User: How can a binder satisfy a site where strands offer backbone hydrogen bonds, but greasy side chains sit among charged ones? The target is a molybdenum-pterin-binding protein from a Candidatus Lokiarchaeota archaeon.

Target sequence: MRISARNKIKAEIRKIENQGLIADLELKTLERSTLTAVITRESADLMNLQEGEDIKIIIKPTEIIIKELD

Starting 91-residue minibinder: SEVVVSKNPELYLVKDDEDEEEDEDYKGLKMVILLKNEDGSFELFIRNGNEAWAFKYPAGSKITDAVAAVEEVGNFSPEELELIKAVLLRQ

Backbone model:
Amino acid sequence: MRISARNKIKAEIRKIENQGLIADLELKTLERSTLTAVITRESADLMNLQEGEDIKIIIKPTEIIIKELD
Amino acid sequence: SEVVVSKNPELYLVKDDEDEEEDEDYKGLKMVILLKNEDGSFELFIRNGNEAWAFKYPAGSKITDAVAAVEEVGNFSPEELELIKAVLLRQ
Repeated sequence: MRISARNKIKAEIRKIENQGLIADLELKTLERSTLTAVITRESADLMNLQEGEDIKIIIKPTEIIIKELD
Repeated sequence: SEVVVSKNPELYLVKDDEDEEEDEDYKGLKMVILLKNEDGSFELFIRNGNEAWAFKYPAGSKITDAVAAVEEVGNFSPEELELIKAVLLRQ
């Protein structure tokens, strides 16, 4: 079982919606998945993100645990 | 249904103009990422500073399960958490 086949997800920032302490990022990917990223305003400011900018989300899993849903 | 969980994945958001090689400055960042697949499954990624988690929910799972995960493992302030939950619930 693999947690993700996606080590790198390329996306364009379509919209940044600042909501006080968070920034809501609407992202468009090349894949057929929808993607929403919510980061703290501190994090967004540190990265100086702008609408129209290309970003990568890097995910490399290390430990895998299976959890039952109720 | 089973949720696949990965604790402490490498989880980063970086600009696409460089470098997968030097990424020390974004450690400590706080973010929640929701990726919805066309088959109805979704993945939730959380970085709460020094720790990160990835959750894979099978199709048919409820977004409230994602909200609960953020509450459980996130290190967000109450004010941040309320805003994050509102974003997730309208997805």

Reply: The binder pairs its first three strands with the target's backbone and lays its second helix against the target's L21, I22 and V38. Every structure here is computed, as is every verdict of stronger, weaker or unchanged binding; nothing is measured. Each variant is built on and compared with the template, the best design so far.

User: What do V5->A and M31->I do?

Reply: The variant is predicted to bind worse. In strand 1, A5 keeps the backbone bond and packing with target I65; in strand 3, I31 still meets target I39. With the partners unchanged, the contacts don't explain the loss.

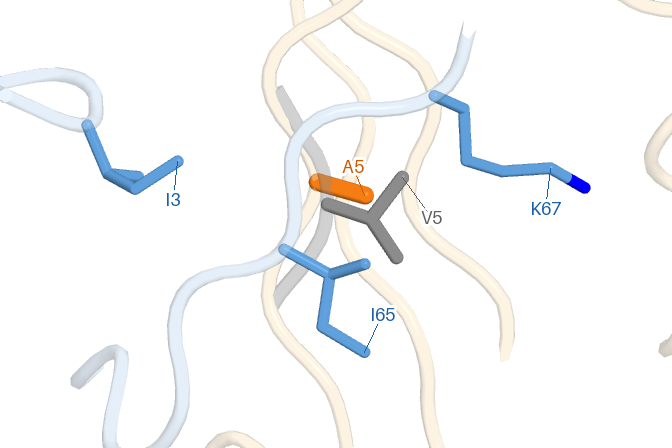
V5->A, with the old side chain gray, the new one orange and target I3, I65 and K67 blue. Each close-up shows one of several predicted models, with close polar atoms joined by dashes; the text follows the consensus of the predictions, so the two can differ.

User: And K15->E with L83->I?

Reply: The predicted effect is negative. In strand 2, K15 hydrogen-bonds to the backbone of target M47 and N48 and forms a salt bridge with target E53. Glutamate gives these up and sets acid beside acid, a plausible cause. However, position 83 in helix 2 also trades target L21 for Q19.

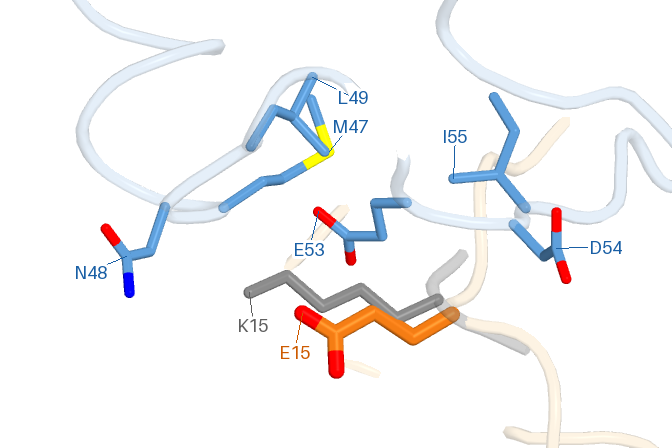
K15->E beside target M47, N48 and E53.

User: What about Y57->T, P58->F and E80->Q?

Reply: A large predicted loss, with no reliable placement of the binder. In the template, Y57 in strand 5 rests on target L69 and E80 in helix 2 on target L21, while loop residue P58 has no lasting contact. Lost packing or a disturbed fold could be responsible.

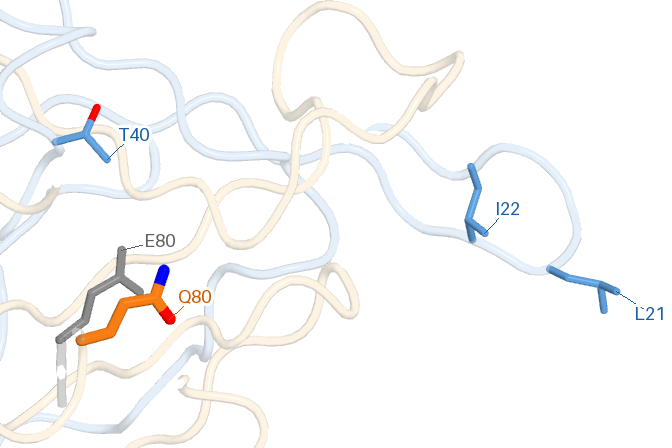
E80->Q near target L21, I22 and T40.

User: How do V3->N and Q91->I fare?

Reply: They are expected to hurt badly, and the bound arrangement becomes uncertain. V3 in strand 1 lies against target L69, a poor partner for polar asparagine. The binder's terminal Q91 hydrogen-bonds to target T36, which an isoleucine side chain cannot do. Either mismatch might matter.

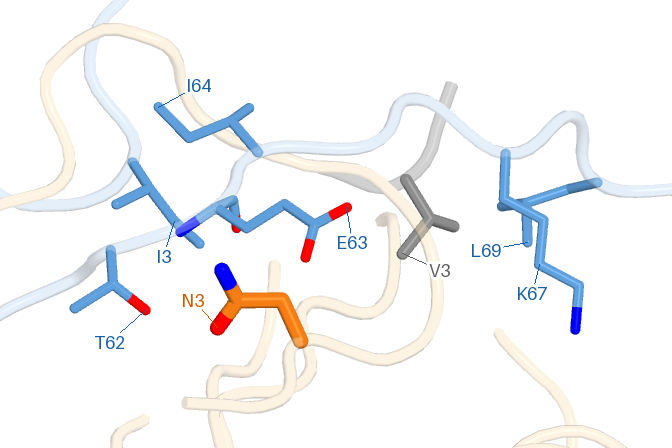
V3->N overlaid on the template's pose, near target K67 and L69.

User: What happens with L29->M and K56->E?

Reply: This variant is predicted to bind better, so both edits enter the template. Loop residue 29 keeps target S43 and, as the longer methionine, also reaches target M47. In strand 5, the binder's K56 only grazes target R2 and I3, whereas E56 packs against both and hydrogen-bonds to that arginine's backbone.

The binder's D39 and S41 also gain a salt bridge and a hydrogen bond, respectively, to target R2. Removing a positive charge may let the arginine settle in, though neither edit is tested alone.

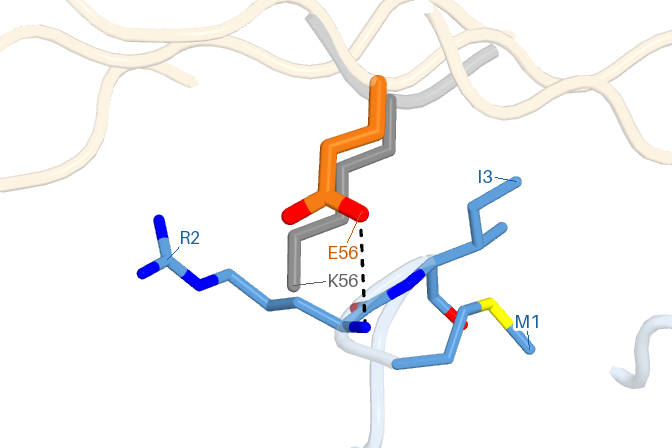
K56->E beside target M1, R2 and I3.

User: What do D16->K and V32->Y bring?

Reply: The predicted effect is strongly negative. Loop residue D16 makes a backbone bond with target D54 and packs along target D54 to K56. Lysine might seem a better neighbor for that acid, yet it loses the bond and most of the contact, perhaps repelled by target K10 and K56. In strand 3, Y32 keeps its backbone bond to target V38 and adds packing there. Elsewhere, binder D39 and S41 release target R2.

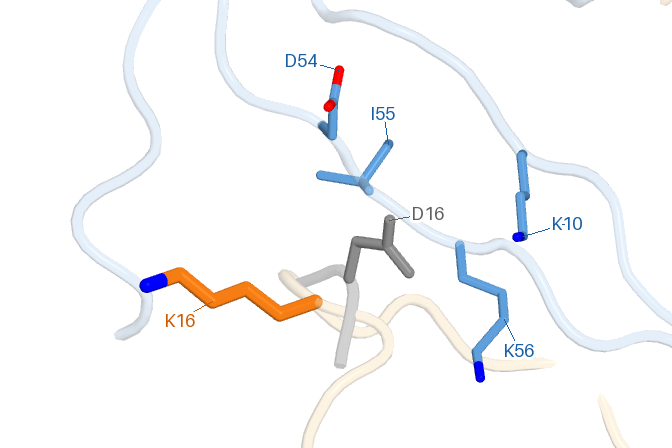
D16->K among target K10, D54, I55 and K56.

User: And K15->E, L34->E and L35->M?

Reply: Binding is predicted to be far worse, with no trustworthy pose. The lysine that pairs with target E53 is removed again. In the template's strand 3, L34 bonds to the backbone of target T36, and binder L35 touches the target's own L35. Adding charge to this strand may compound the damage.

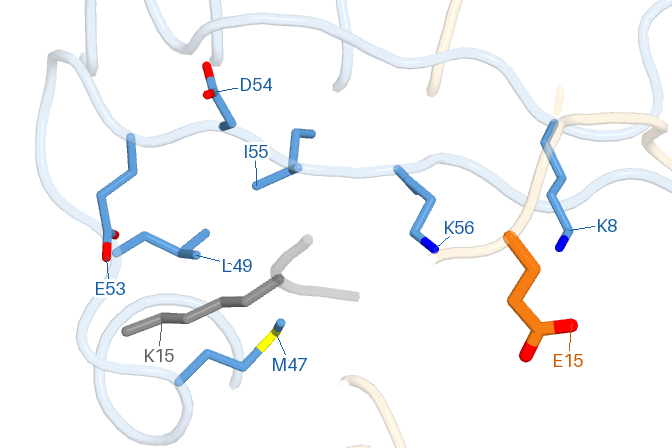
K15->E overlaid on the template's pose, near target M47, L49 and E53.

User: How about V4->L and A54->M?

Reply: Predicted binding is about the same, and the template stays. Position 4 in strand 1 exchanges target M1 and I3 for I64 and I66. Position 54 in strand 5 keeps target I3 and adds P61. This patch seems to accept larger nonpolar groups without rewarding them.

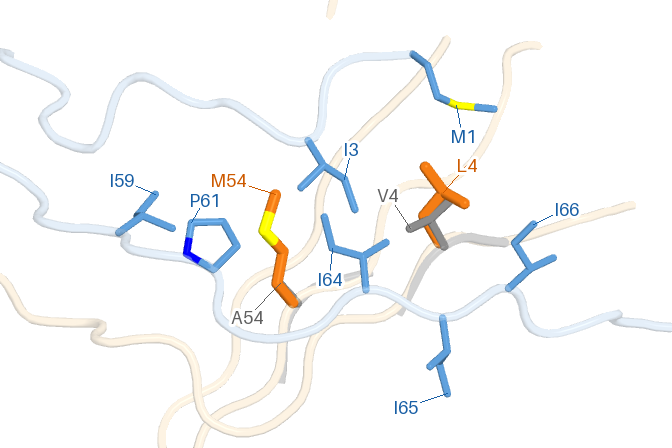
V4->L and A54->M near target M1, I3, P61, I64 and I66.

User: What of E2->S, D16->E and M31->A?

Reply: The predicted effect is roughly neutral, so none is kept. E16 retains the backbone bond to target D54 and reaches target K10 for a salt bridge. Meanwhile, the smaller S2 and A31 largely give up packing on target I66 and I39, respectively, and binder K30 loses its backbone bond to target T40. Gains and losses may cancel.

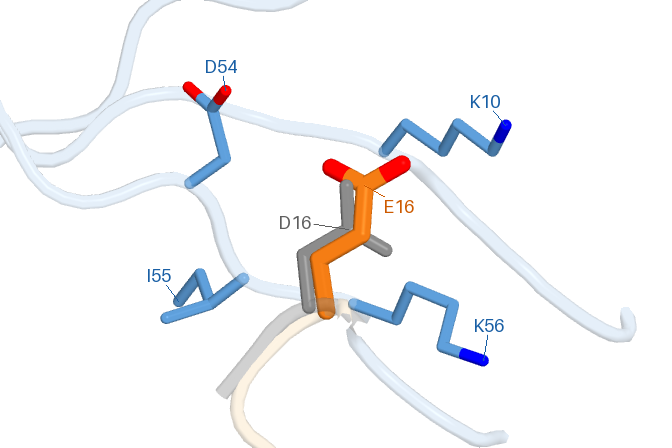
D16->E beside target K10, D54 and K56.

User: What follows from P9->R, K15->E and E43->K?

Reply: A large predicted loss, and the binder shifts. E15 has none of the lysine's steady contacts, position 43 in strand 4 leaves target R2, and loop residue 9 only skims the target before and after. Strand 1 also loses backbone bonds to target K67 and L69. The charge reversals plausibly conflict with target E53 and R2 in the original arrangement.

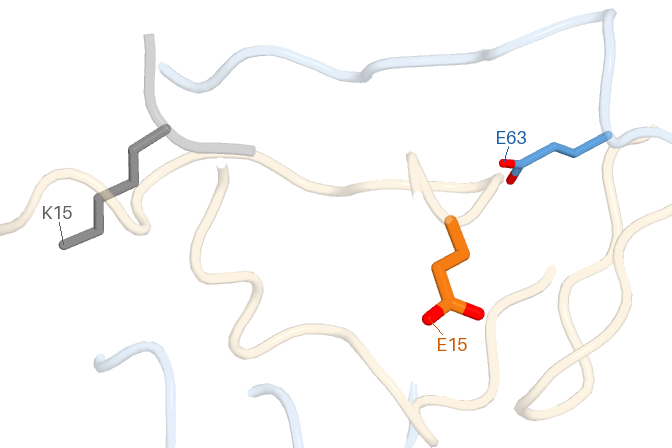
K15->E with the template overlaid on the variant's pose, showing target E63.

User: And E10->W, K30->V and V87->L?

Reply: These are expected to hurt greatly. In the template, E10 and K30 pair with and pack against target K60 and T40, respectively, while V87 in helix 2 sits against target D24 and V38. Extra bulk at 10 or 87 might crowd the interface, but there is no dependable pose to check.

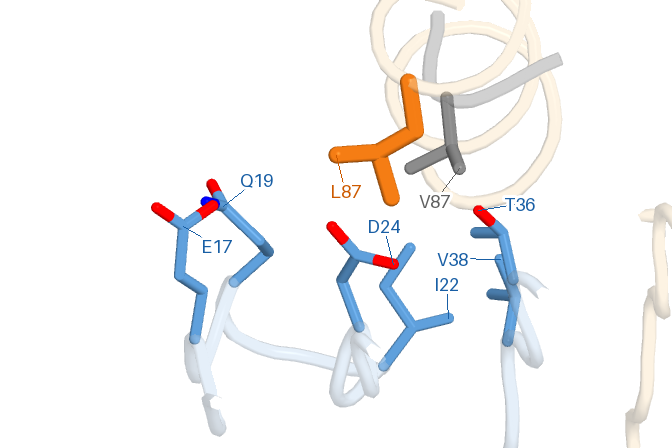
V87->L near target I22, D24, T36 and V38.

User: What about V3->I, K15->H and R90->E?

Reply: The variant is predicted to bind much worse, and its placement is unresolved. Isoleucine enlarges the side chain facing target L69, and R90 in helix 2 only brushes target Q19 in the template. Histidine, shorter than lysine and mostly neutral, probably cannot sustain the bridge to target E53.

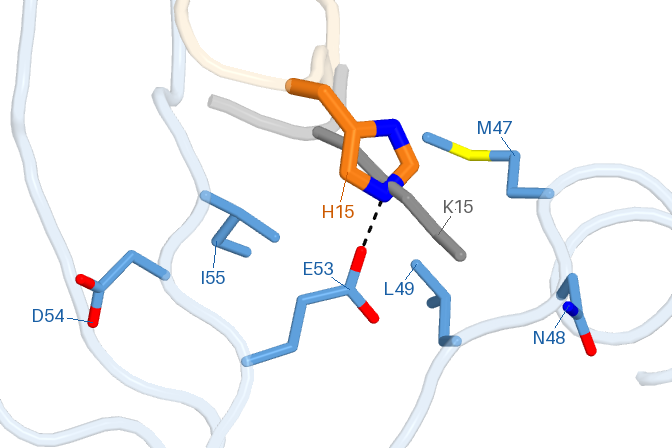
K15->H beside target M47, N48 and E53.

User: How do V14->Y and L83->Y compare?

Reply: They give a predicted loss. In strand 2, Y14 keeps its backbone bond and packing with target K56 and adds target I58. Y83 stays on target Q19 and I22 but exchanges L21 for G20. Losing that leucine contact may be the cost, though the edits aren't separated.

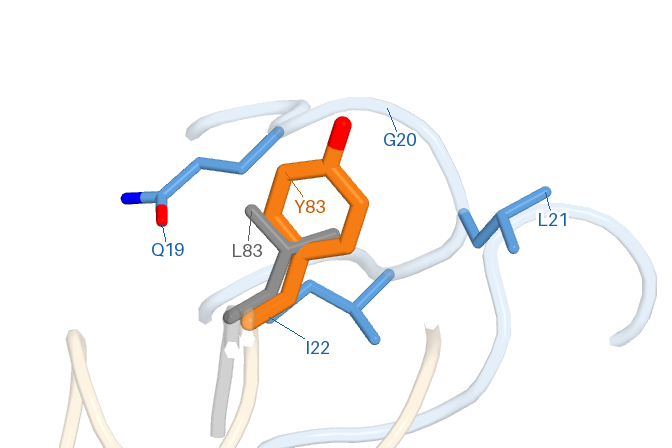
L83->Y beside target Q19, G20, L21 and I22.

User: And L11->R with L13->M?

Reply: The predicted effect is sharply negative. Both lie in strand 2. L13 nestles among target M47, I55 and I57, and methionine swaps the last for L25. Position 11 makes little contact either way, but arginine brings charge near target I58 and I59, which may be costly. Binder S6 and D39 also lose bonds to target E63 and R2.

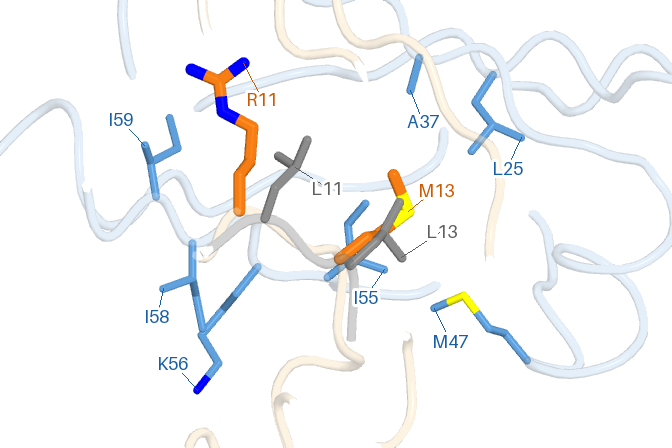
L13->M and L11->R near target L25, M47, I55, I58 and I59.

User: What do E10->D, E79->R and R90->W do?

Reply: Little change is predicted, and the template stands. D10 preserves the backbone bond and packing with target K60. Position 79 in helix 2 touches target L21 with either charge, and W90 finds no steady partner where arginine had little contact anyway. The main interactions here seem indifferent to these swaps.

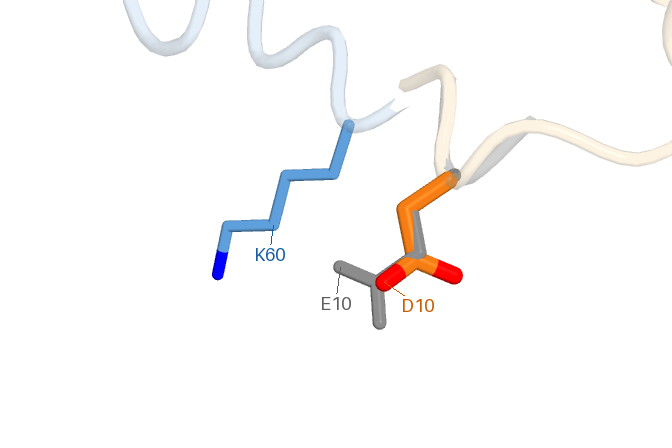
E10->D beside target K60.

User: How about S6->N, L35->E and F45->S?

Reply: A large loss is predicted, with no convincing docked structure. The template's S6 hydrogen-bonds to the backbone of target T62 and E63, a geometry asparagine may not match. Binder L35 covers target L35, and F45 in strand 4 covers target I59. Polar replacements would probably leave those greasy groups poorly buried.

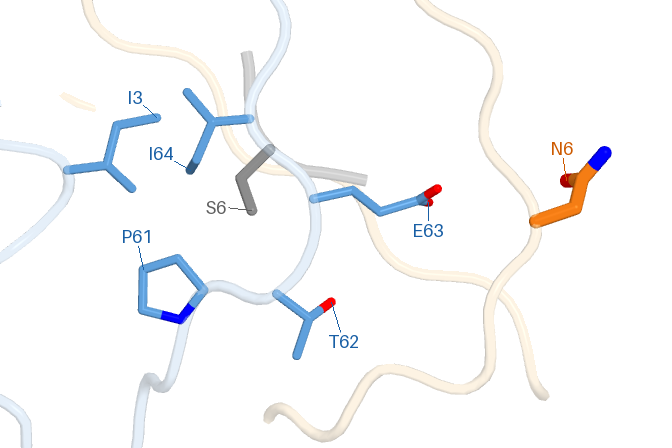
S6->N overlaid on the template's pose, near target P61, T62 and E63.

User: What happens with V4->I, A54->D and R90->N?

Reply: The combination is expected to hurt severely. Positions 4 and 54 both stop packing on target I3, though I4 keeps target M1, and N90 has no steady contact. Binder D39, S41 and E56 all lose interactions with target R2. An aspartate in this nonpolar patch may dislodge the target's N-terminus.

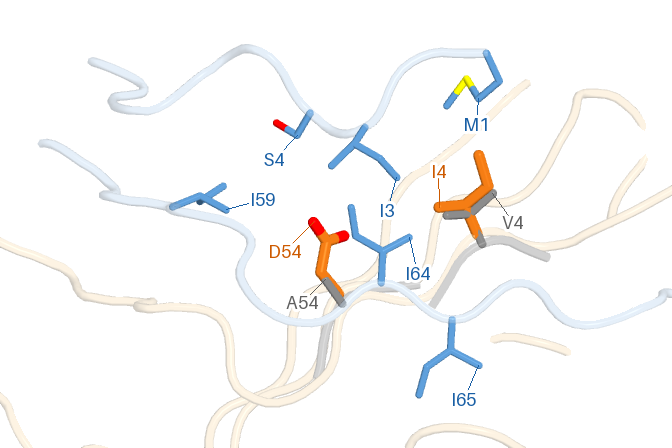
V4->I and A54->D near target M1, I3 and I59.

User: And K7->W, D39->H and F45->L?

Reply: Predicted binding is far worse, and no pose is credible. K7 holds target T62 and E63 through its backbone, which tryptophan could in principle do too. Likelier causes are losing the loop acid that pairs with target R2 and shrinking the side chain over target I59.

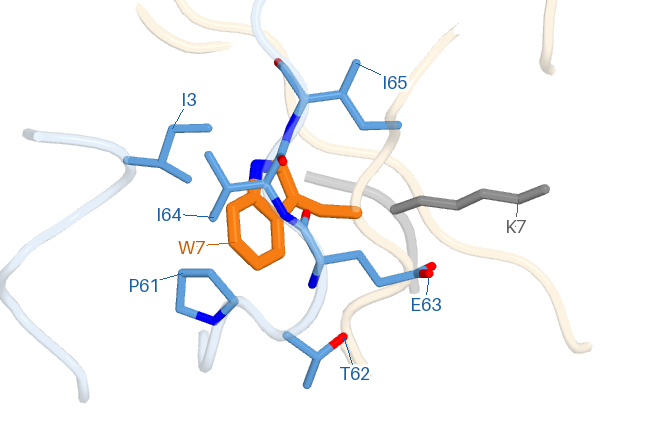
K7->W overlaid on the template's pose, near target T62, E63 and I65.

User: What about V14->F, D16->E and K30->R?

Reply: A predicted gain, and all three are carried forward. F14 keeps valine's contacts with target K56 and extends onto target I58. The longer E16 bridges to target K10 and holds the backbone bond to target D54 without the close approach of like charges. R30 meets target T40 just as lysine does. The new packing and bridge are plausible causes, but similar contacts appear in earlier variants without a gain, so no single edit earns the credit.

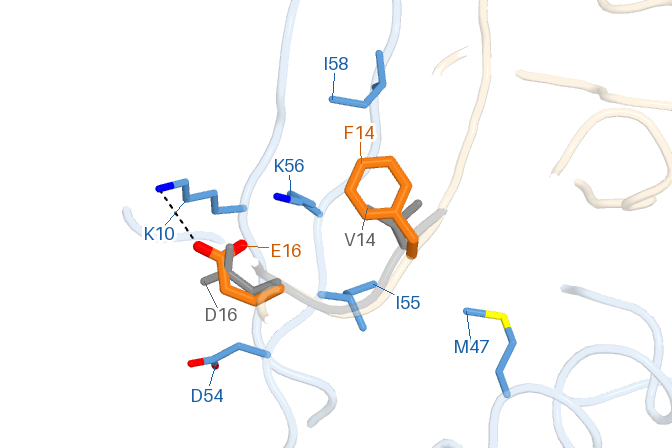
D16->E and V14->F near target K10, D54, K56 and I58.

User: Which design comes out best overall?

Reply: The one carrying V14->F, D16->E, L29->M, K30->R and K56->E. It is predicted to bind far better than the start, with a confidently modelled interface.

Final sequence: SEVVVSKNPELYLFKEDEDEEEDEDYKGMRMVILLKNEDGSFELFIRNGNEAWAFEYPAGSKITDAVAAVEEVGNFSPEELELIKAVLLRQ

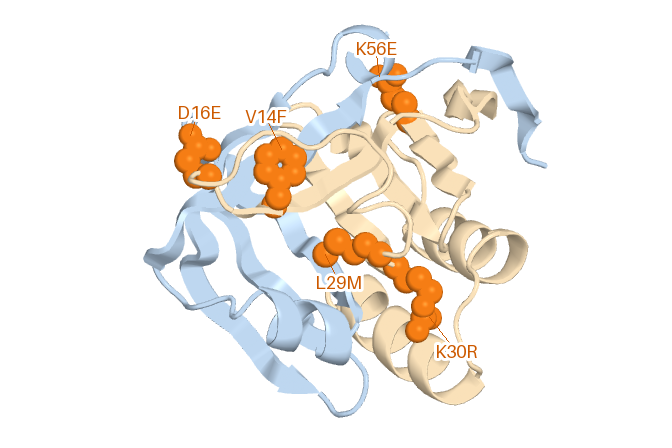
The final complex, with the target pale blue, the binder pale orange and side chains that differ from the start as orange spheres.

User: So what does this target want from a binder?

Reply: The predictions favor backbone pairing along three stretches: binder strand 1 with target E63 to L69, strand 2 and the following loop with target D54 to K60, and strand 3 with target T36 to T40. Side-chain preferences are inferences, because the edits always come in groups.

For packing, they favor nonpolar binder residues: V3 on target L69, L13 on target I55 and I57, F14 on target I58, M29 on target M47, F45 on target I59, and L83 on target L21 and I22. Binder positions 4 and 54 appear to tolerate more bulk if it stays nonpolar.

For polar contacts, they favor binder K15 by target E53, since every variant replacing it is a predicted loss. They also favor binder E16 reaching target K10, a small hydrogen-bond donor at binder position 6, and binder D39, S41 and E56 around target R2.

The changes to avoid, by these predictions, are charge reversals at binder positions 15, 16 and 43, charge at 11 or 54, and polar replacements at 3, 35 and 45. Added contacts seem useful only when the strand pairing and existing packing survive.